# A nanobody against a KTSC domain-containing protein

The starting design is a 114-residue nanobody that lies against the helices and neighbouring loops of a KTSC domain-containing protein from the Rhizobium/Agrobacterium group. All structures and binding outcomes here are computed, and none has been checked by experiment.

Target: MTEFALQLNGIWKTDLKSRVVRSVYYDEKSHLLAVELRHGKIRLYSEAPKDMVLALANHRAPGLFYELAPEGTFGKPLSRLRPKGASFLRRMKPLRGQRGILVSAAGVSG

Starting nanobody: QVQLQESGGGLVQAGGSLRLSCAASGSENLSSWKGWYRQAPGKQREFVAISQEHPFAFAGSVKGRFTISRDNAKNTVYLQMNSLEPEDTAVYYCNVAPHLINYWGQGTQVTVSA

Predicted structure:
């Protein structure tokens, strides 16, 4: 199981080994999610379920998982032109140049 | 080819319970990806639960209240919904993707009255 490492401003970042998704950024308190694609586009979501963000981050084929996921899986699309979207982008952009920490947690279910 | 049939929806009072079923016909093994989604009038479809991997994943708004189970002999997946709230009112859809192609049932209506 992969855990997010806390980064700047309470945003969790993890880098993925995927031809589609470069990195995932998640604010657990506000449930805001940013998915950074390999070609540079960033997709924003509000009301992102933590369990689904963790499922993506821990998936053995996360690019395929993200591409196949039905609409609504990762929350509601959020425009970068809305104040919440613009603010989240400002908070997460400094993290793009930093390595996300992929941490394998010990099993919780024992 | 896979065909899905949801059932078990209905009208229930807040605090009540319902069990939804998703029965598959055809030759596909239902041990692959299975998910439940829902869509309320005027809202976008939202994720409810996935049973493909362990541990199971749930939307935050239903975690602790909903559980998922399966009966492989009947090719059927169940969604047990407890402590229902009016905000759970929606059409519930079963989804599977055995060959990287999403299949959907026609949906079953769940209505939770105050």
């Amino acid at each position: 199981m992969t855990e997010f490492a806390l980064q700047l401003n309470g945003i969790w970042k993890t880098d993925l080994k995927s031809r589609v998704v470069r990195s995932v950024y998640y604010d657990e308190k506000s449930h805001l999610l940013a998915v950074e694609l390999r070609h540079g586009k960033i997709r924003l979501y509000s009301e992102a379920p933590k369990d689904m963000v963790l499922a993506l981050a821990n998936h053995r084929a996360p690019g395929l998982f993200y591409e196949l996921a039905p609409e609504g899986t990762f929350g509601k699309p959020l425009s970068r032109l809305r104040p919440k979207g613009a603010s989240f982008l400002r908070r997460m952009k400094p993290l793009r140049g930093q390595r996300g920490i992929l941490v394998s947690a010990a099993g919780v279910s024992g | 080819q896979v065909q899905l049939q949801e059932s078990g929806g209905g009208l229930v009072q807040a605090g009540g319970s319902l069990r939804l079923s998703c029965a598959a016909s055809g030759s596909e093994n239902l041990s692959s990806w299975k998910g439940w989604y829902r869509q309320a009038p005027g809202k976008q479809r939202e994720f409810v639960a996935i049973s493909q991997e362990h541990p199971f994943a749930f939307a935050g708004s239903v975690k602790g209240r909903f559980t998922i189970s399966r009966d492989n002999a009947k090719n059927t997946v169940y969604l047990q919904m407890n402590s229902l709230e009016p905000e759970d009112t929606a059409v519930y859809y079963c989804n599977v993707a055995p060959h990287l192609i999403n299949y959907w049932g026609q949906g079953t209506q769940v209505t939770v009255s105050a």

Residues are numbered sequentially along each chain, not by an antibody scheme.

The binder's framework does much of the work. Tyr37 and Trp104 rest on target Pro70, and Tyr37 also hydrogen bonds to target Thr73. Binder Phe47 covers target Pro49, Met52 and Thr73, while binder Lys63 forms a salt bridge with target Asp51.

In CDR1, Trp33 lies against target Phe65. In CDR2, Ile50 meets target Met52, Glu53 hydrogen bonds to target His59, and Ala57 and Phe58 contact target Asp51. In CDR3, Leu100 sits on target Leu64 and Leu68, and Asn102 hydrogen bonds to the backbone of that Leu68.

Every mutation is made in the binder, and each design is compared with the template, the best design so far.

## Design 1: p.Phe56Pro

What p.Phe56Pro does, basically, is boost predicted binding. This CDR2 position only grazes target Asp51 with either side chain. Elsewhere, binder Trp33 gains contact with target Pro70, and binder Ile50 loses target Met52. Proline restricts the backbone, so it may help by shaping the loop. This design becomes the template.

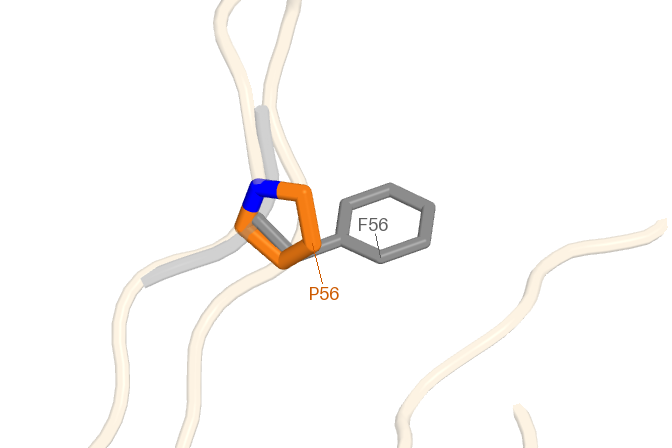
Close-up of p.Phe56Pro with the old side chain in gray and the new in orange; target residues, blue in these views, are too distant to appear here. The close-ups each come from a single predicted structure, whose polar contacts are dashed; the discussion ignores those that don't recur across predictions.

## Design 2: p.Asn102Ser

The computed verdict on p.Asn102Ser is an impaired binder. Asn102 hydrogen bonds to the backbone of target Leu68, whereas the variant cannot be placed reliably on the target. Serine may be too short to make that bond. The template stays.

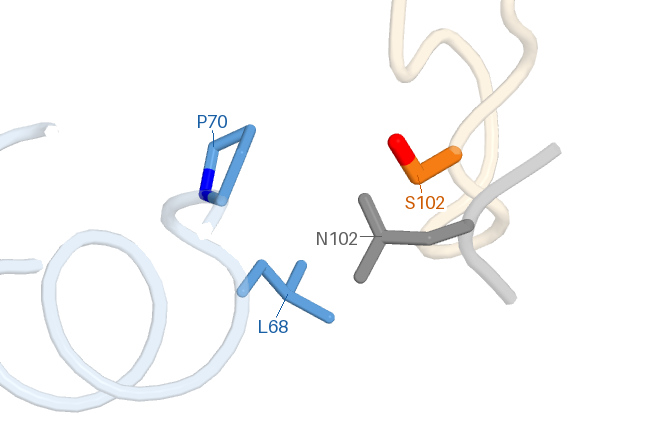
The p.Asn102Ser site with target Leu68 and Pro70.

## Design 3: p.Asn95Asp

Grafting p.Asn95Asp onto the template greatly loosens its predicted grip. Asn95, at the base of CDR3, only brushes target Pro70, and the variant's position is uncertain. Aspartate is nearly the same shape, so the likely problem is a negative charge beside a nonpolar ring. Asn95 stays.

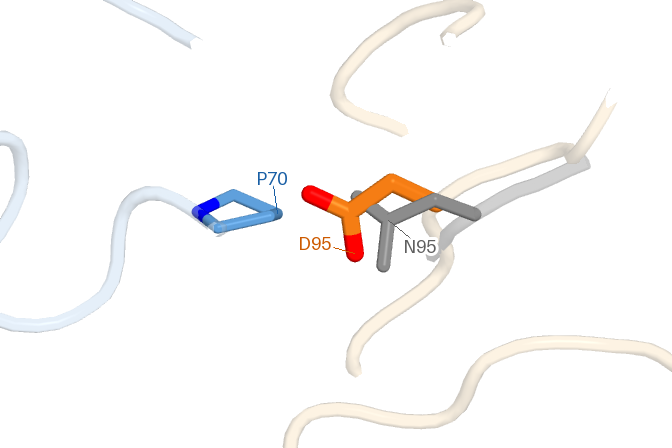
The p.Asn95Asp variant laid onto the template's pose, with target Pro70.

## Design 4: p.Trp33Phe

With p.Trp33Phe, predicted affinity is severely compromised. Trp33 spans target Phe65, Ala69 and Pro70, and no dependable binding mode emerges for the variant. A single ring probably fills this nonpolar patch less well than tryptophan's fused pair. Trp33 stays.

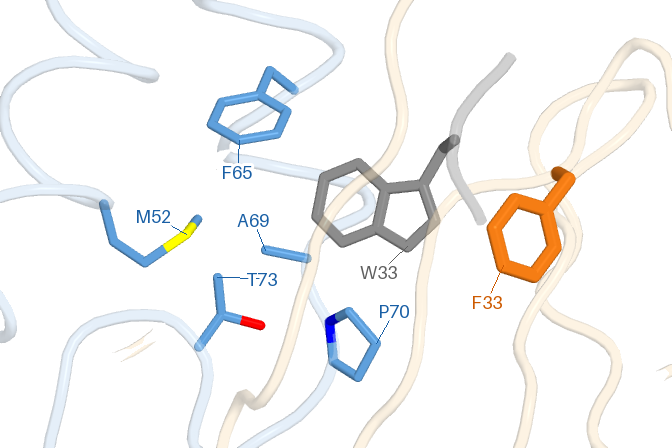
The p.Trp33Phe site with target Met52, Phe65, Ala69, Pro70 and Thr73.

## Design 5: p.Asn102Tyr

Between p.Asn102Tyr and the template, the modelled advantage goes to the template by a wide margin. Asparagine's bond to the backbone of target Leu68 gives way to an unresolved arrangement. A bulky, rigid ring may fit poorly at this helix end, and the mutation is dropped.

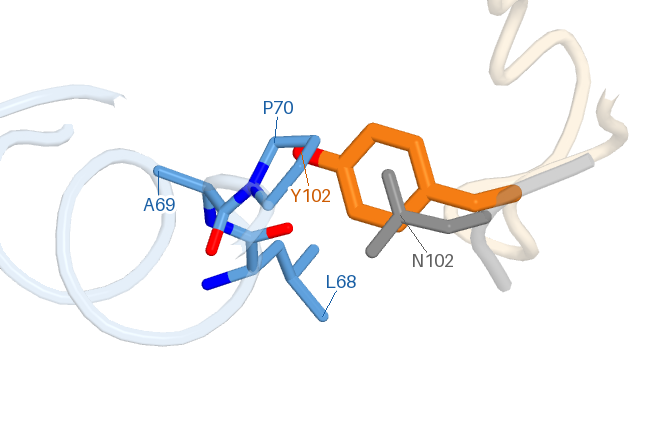
The p.Asn102Tyr site with target Leu68, Ala69 and Pro70.

## Design 6: p.Glu53Trp/p.Pro56Asp/p.Ala57Tyr

Against this target, p.Glu53Trp/p.Pro56Asp/p.Ala57Tyr is predicted to be unfavorable. In the template's CDR2, Glu53 forms a salt bridge with target Arg60, Pro56 skims target Asp51, and Ala57 rests on it. The variant cannot be positioned with confidence. Losing the charge pair, bringing two acids together or crowding the surface could each contribute. None of the three is kept.

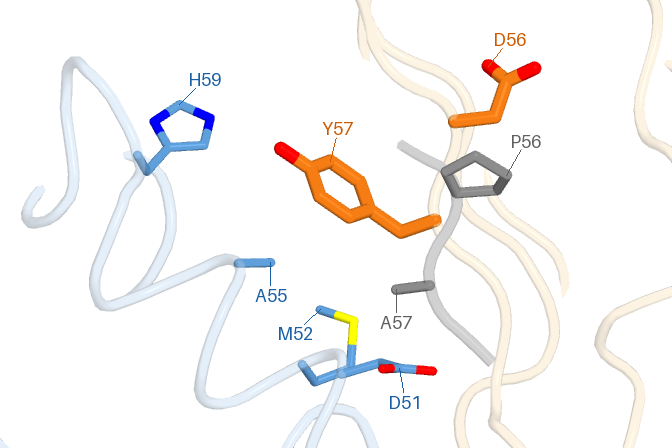
The p.Pro56Asp and p.Ala57Tyr sites with target Asp51, Met52, Ala55 and His59.

## Design 7: p.Gln52Phe/p.His54Gly/p.Pro98Asn

What p.Gln52Phe/p.His54Gly/p.Pro98Asn does is strengthen predicted binding. In CDR2, Gln52 only grazes target Ala55, His59 and Phe65. Phe52 settles against target His59, Leu64, Phe65 and Leu68, and its backbone hydrogen bonds to His59. Positions 54 (CDR2) and 98 (CDR3) make no lasting contact before or after.

The binder also shifts. Its Trp33 gains target Leu68, its Gln44 meets target Lys76, and its Gly60 backbone bonds to target Asp51. Binder Ala57 and Phe58 give up their hold on that aspartate, and binder Phe47 leaves target Thr73.

An aromatic ring on a greasy patch is an attractive explanation, but the mutations arrive together and none can take sole credit. All three enter the template.

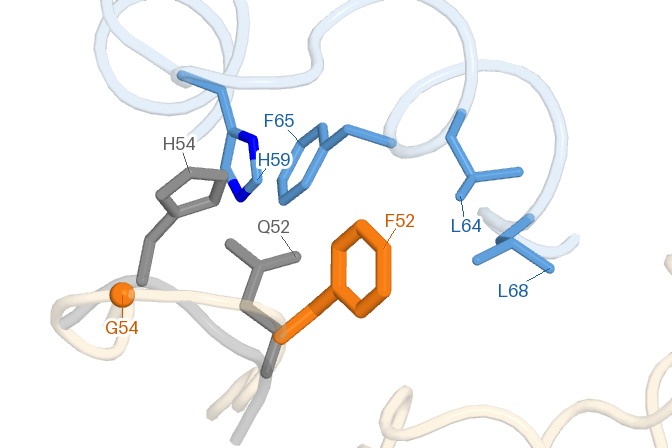
The p.Gln52Phe and p.His54Gly sites, with the old binder laid onto the new pose, beside target His59, Leu64, Phe65 and Leu68.

## Design 8: p.Ala57Arg

The p.Ala57Arg variant is predicted to be a badly impaired binder. Ala57 now lightly touches target Met52 and Ala55. Arginine presses on that Ala55, but the bond from binder Gly60 to target Asp51 disappears. The long, charged side chain may disturb the neighbouring fit. Ala57 stays.

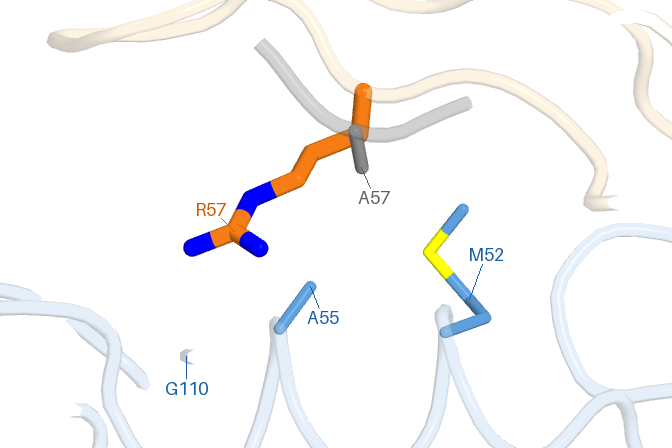
The p.Ala57Arg site with target Met52, Ala55 and Gly110.

## Design 9: p.Ser31Thr/p.Ile50Trp/p.Glu53Tyr

Adding p.Ser31Thr/p.Ile50Trp/p.Glu53Tyr greatly weakens the template's modelled hold. Beforehand, Ser31 in CDR1 brushes target Leu68, Ile50 is back on target Met52, and Glu53 bonds to target His59 and Arg60. The variant has no trustworthy placement. Crowding at position 50 and the loss of the acid are both plausible causes. The template is unchanged.

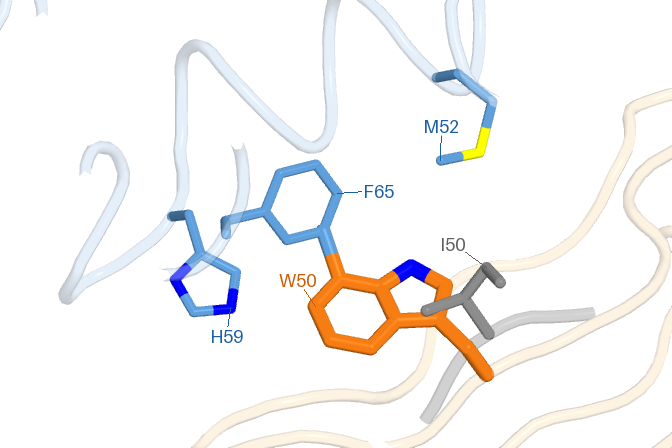
The p.Ile50Trp site with target Met52, His59 and Phe65.

## Design 10: p.Asn102Lys

Predicted affinity improves with p.Asn102Lys. Asn102 bonds to the backbone of target Leu68 and rests on target Pro70. Lysine bonds instead to the backbone of target Glu67 and lies along both Leu68 and Pro70.

Its flexible carbon chain can cover nonpolar surface while its amine reaches a carbonyl near the helix end. That combination may be what short serine and rigid tyrosine lack. Lys102 joins the template.

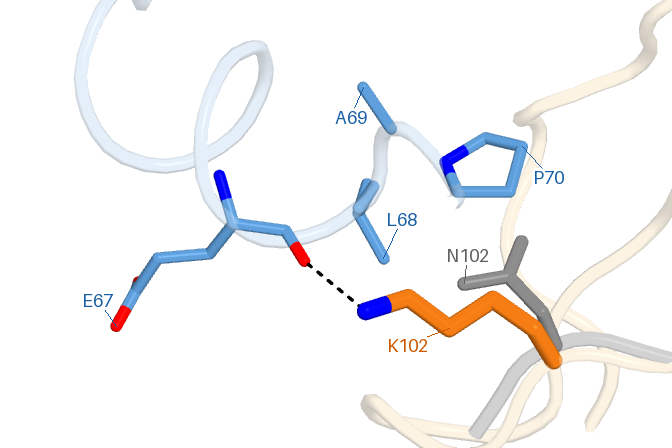
The p.Asn102Lys site with target Glu67, Leu68, Ala69 and Pro70.

## Design 11: p.Pro55Thr

Comparing p.Pro55Thr with the template, the prediction favors the template. Neither side chain at this CDR2 position keeps contact with the target, so contacts do not explain the loss. Proline may steady the loop, and it stays.

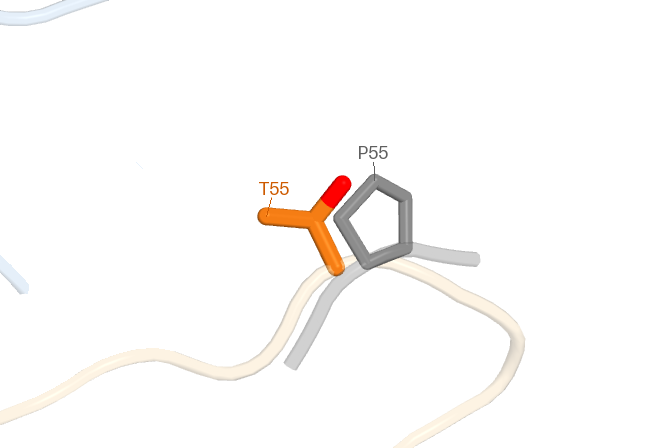
The p.Pro55Thr site, with no target residue near enough to draw.

## Design 12: p.Trp33Tyr

The computed effect of p.Trp33Tyr is strongly unfavorable. Tyrosine meets the same target residues as tryptophan (Phe65, Leu68, Ala69 and Pro70), though binder Lys63 no longer packs against target Asp51. Touching the same residues need not mean covering them equally well, and the smaller ring probably fits less snugly. Trp33 stays.

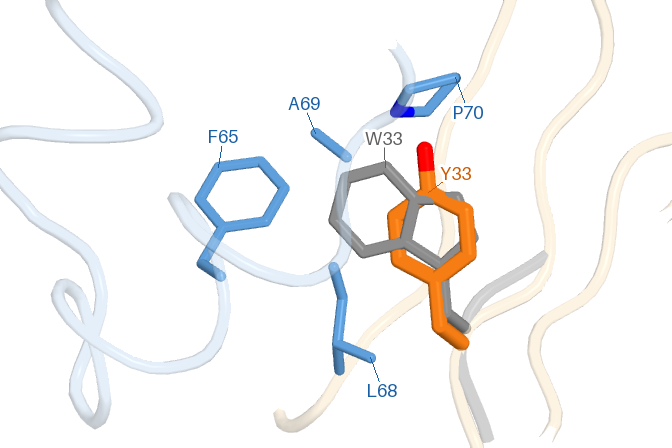
The p.Trp33Tyr site with target Phe65, Leu68, Ala69 and Pro70.

## Design 13: p.Trp33Phe

On the current template, p.Trp33Phe sharply reduces predicted binding. Phenylalanine keeps tryptophan's partners, but the backbone bond from binder Glu53 to target His59 is lost. It has no hydroxyl and suffers as tyrosine does, which points to ring size or shape more than polarity. The mutation is discarded.

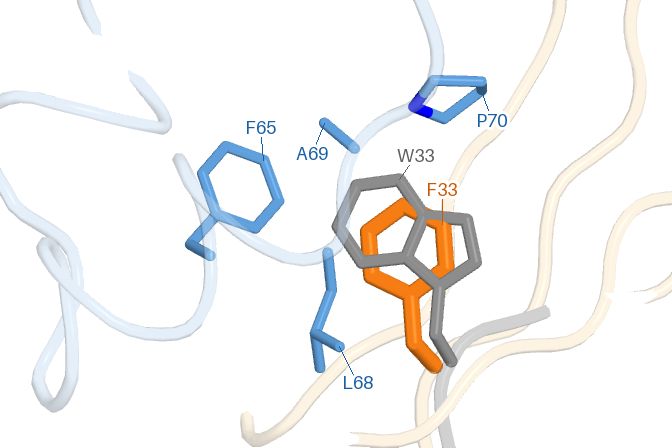
The p.Trp33Phe site with target Phe65, Leu68, Ala69 and Pro70.

## Design 14: p.Ser31Thr/p.Ala97Lys/p.Leu100Glu

The computed verdict on p.Ser31Thr/p.Ala97Lys/p.Leu100Glu is a much poorer binder. Ser31 and CDR3's Ala97 skim target Leu68, while Leu100 lies against target Glu67 and Leu68. How the variant sits is unclear. Two new charges near a leucine, one also facing a like-charged glutamate, could be costly, though no mutation is isolated. None is carried forward.

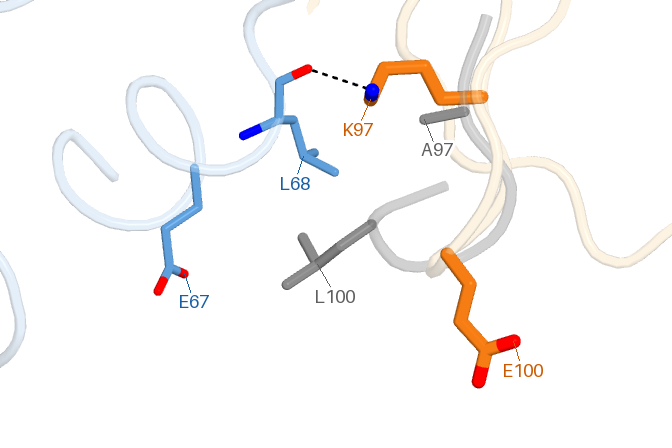
The p.Ala97Lys and p.Leu100Glu sites with target Glu67 and Leu68.

## Design 15: p.Pro56Leu

Putting p.Pro56Leu into the template greatly loosens its expected grip. Neither residue holds a contact with the target, and binder Lys102 even gains a bond to the backbone of target Ala69. Contacts do not account for this result, but it fits a role for proline in shaping CDR2. Pro56 stays.

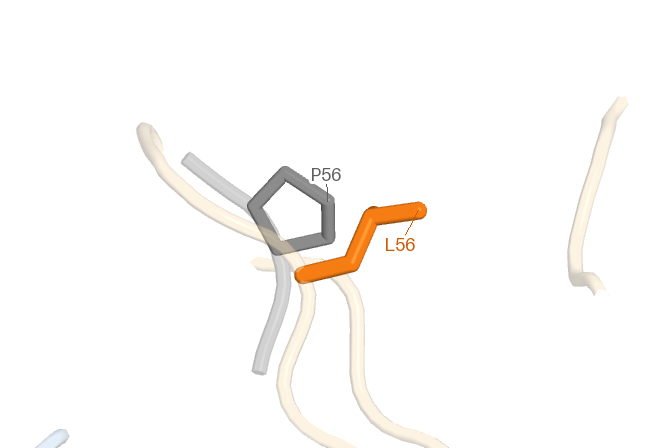
The p.Pro56Leu site, with no target residue within drawing range.

## Design 16: p.Phe52Tyr/p.Glu53Leu/p.Asn95Ala

Predicted affinity falls steeply with p.Phe52Tyr/p.Glu53Leu/p.Asn95Ala. Tyr52 keeps phenylalanine's contacts, Ala95 rests on target Pro70 as Asn95 now does, and binder Trp33 gains target Thr73. Leu53 retains the backbone bond to target His59 and packs against it, but cannot form the salt bridge with target Arg60. That is the clearest loss, although the other mutations may contribute. The template stands.

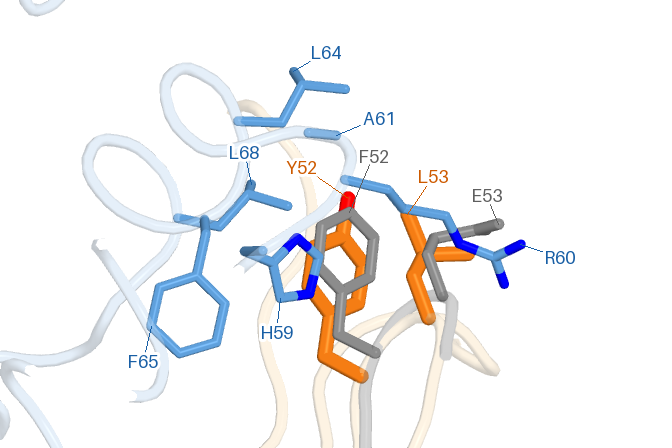
The p.Phe52Tyr and p.Glu53Leu sites with target His59, Arg60, Ala61, Leu64, Phe65 and Leu68.

## Design 17: p.Ser31Phe/p.Trp33Phe/p.Lys102Asn

Set against p.Ser31Phe/p.Trp33Phe/p.Lys102Asn, the template has the predicted advantage. Position 31 loses its light touch on target Leu68, and Phe33 keeps tryptophan's partners. Asn102 holds none of lysine's contacts with target Glu67, Leu68 and Pro70, and binder Lys63 stops packing on target Asp51. The result agrees with the single mutations at 33 and 102, but leaves Phe31's effect unknown. Nothing is kept.

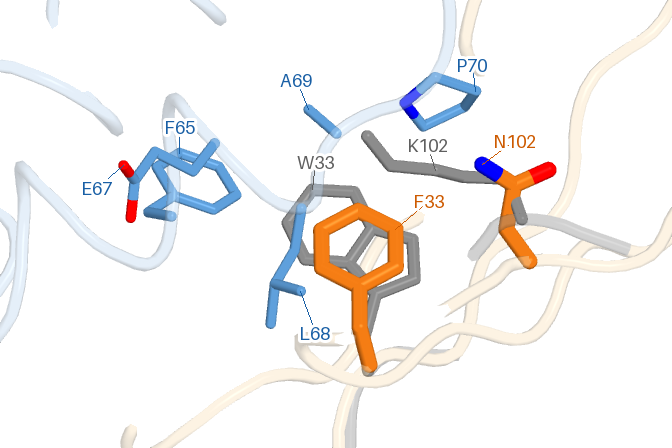
The p.Trp33Phe and p.Lys102Asn sites with target Phe65, Glu67, Leu68, Ala69 and Pro70.

## Design 18: p.Trp33Leu/p.Glu53Leu/p.Leu100Arg

For this target, p.Trp33Leu/p.Glu53Leu/p.Leu100Arg is computed to be highly unfavorable. Leu33 no longer reaches target Pro70. Leu53 only brushes target His59, Arg60 and Ala61, losing both the hydrogen bond and the salt bridge. Arg100 does not maintain leucine's contact with target Glu67 and Leu68. All three CDRs lose something, so blame cannot be apportioned. The template stays.

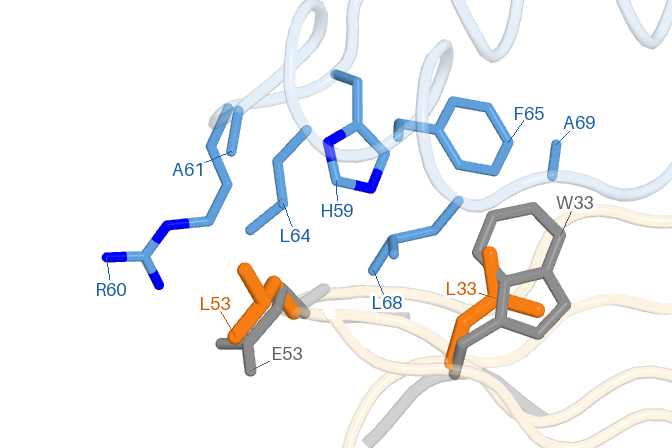
The p.Trp33Leu and p.Glu53Leu sites with target His59, Arg60, Ala61, Leu64, Phe65, Leu68 and Ala69.

## Design 19: p.Asn95Ser

What p.Asn95Ser does is lower predicted binding. Asn95 sits against target Pro70, which the shorter serine scarcely reaches. Taken with the aspartate result, this suggests the position needs both asparagine's length and its neutrality. Asn95 stays.

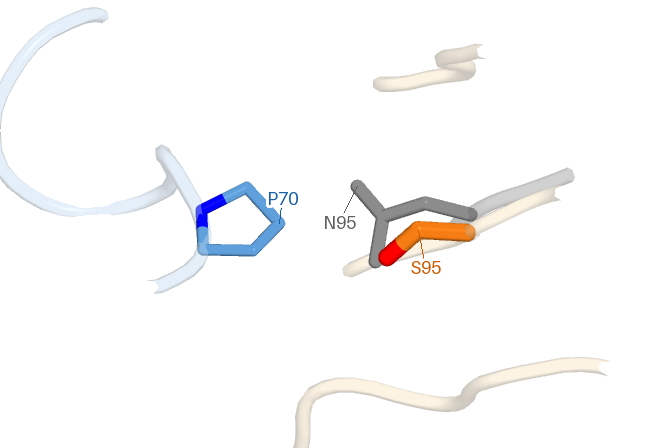
The p.Asn95Ser site with target Pro70.

## The final design

The best design overall is design 10, which carries p.Gln52Phe/p.His54Gly/p.Phe56Pro/p.Pro98Asn/p.Asn102Lys. It is predicted to bind far better than the starting design, although confidence in its modelled interface is only moderate.

Final nanobody: QVQLQESGGGLVQAGGSLRLSCAASGSENLSSWKGWYRQAPGKQREFVAISFEGPPAFAGSVKGRFTISRDNAKNTVYLQMNSLEPEDTAVYYCNVANHLIKYWGQGTQVTVSA

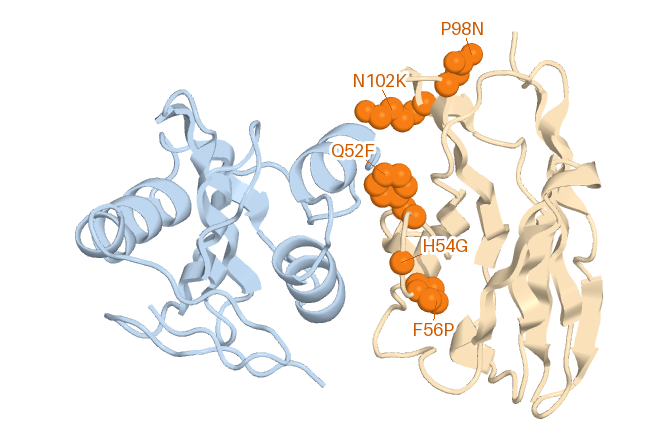
The final complex, with the target in pale blue, the binder in pale orange and the side chains that differ from the start as orange spheres.

## What this target wants from a binder

The predictions favor broad nonpolar coverage of target Leu64, Phe65, Leu68, Ala69 and Pro70. Binder position 33 does best with tryptophan, flanked by Phe52 and Leu100, although those two are never varied alone. Neutral Asn95 and the framework's Tyr37 and Trp104 gather on target Pro70, while binder Phe47 and Ile50 cover target Met52.

Around this core, the predictions favor well-placed polar groups. Binder position 102 suits a long, flexible hydrogen bond donor such as lysine, which reaches the backbone of target Glu67. Binder Glu53 pairs with target Arg60, though it is only replaced in combinations, and the untested binder Lys63 pairs with target Asp51. In CDR2, prolines at 55 and 56 are favored despite making no steady contact.

The binder changes to avoid, on these predictions, are a smaller ring at 33, an acid or serine at 95, serine or tyrosine at 102, arginine at 57, and replacing either CDR2 proline. Combinations that remove Glu53 or put a charge at 100 also fare poorly.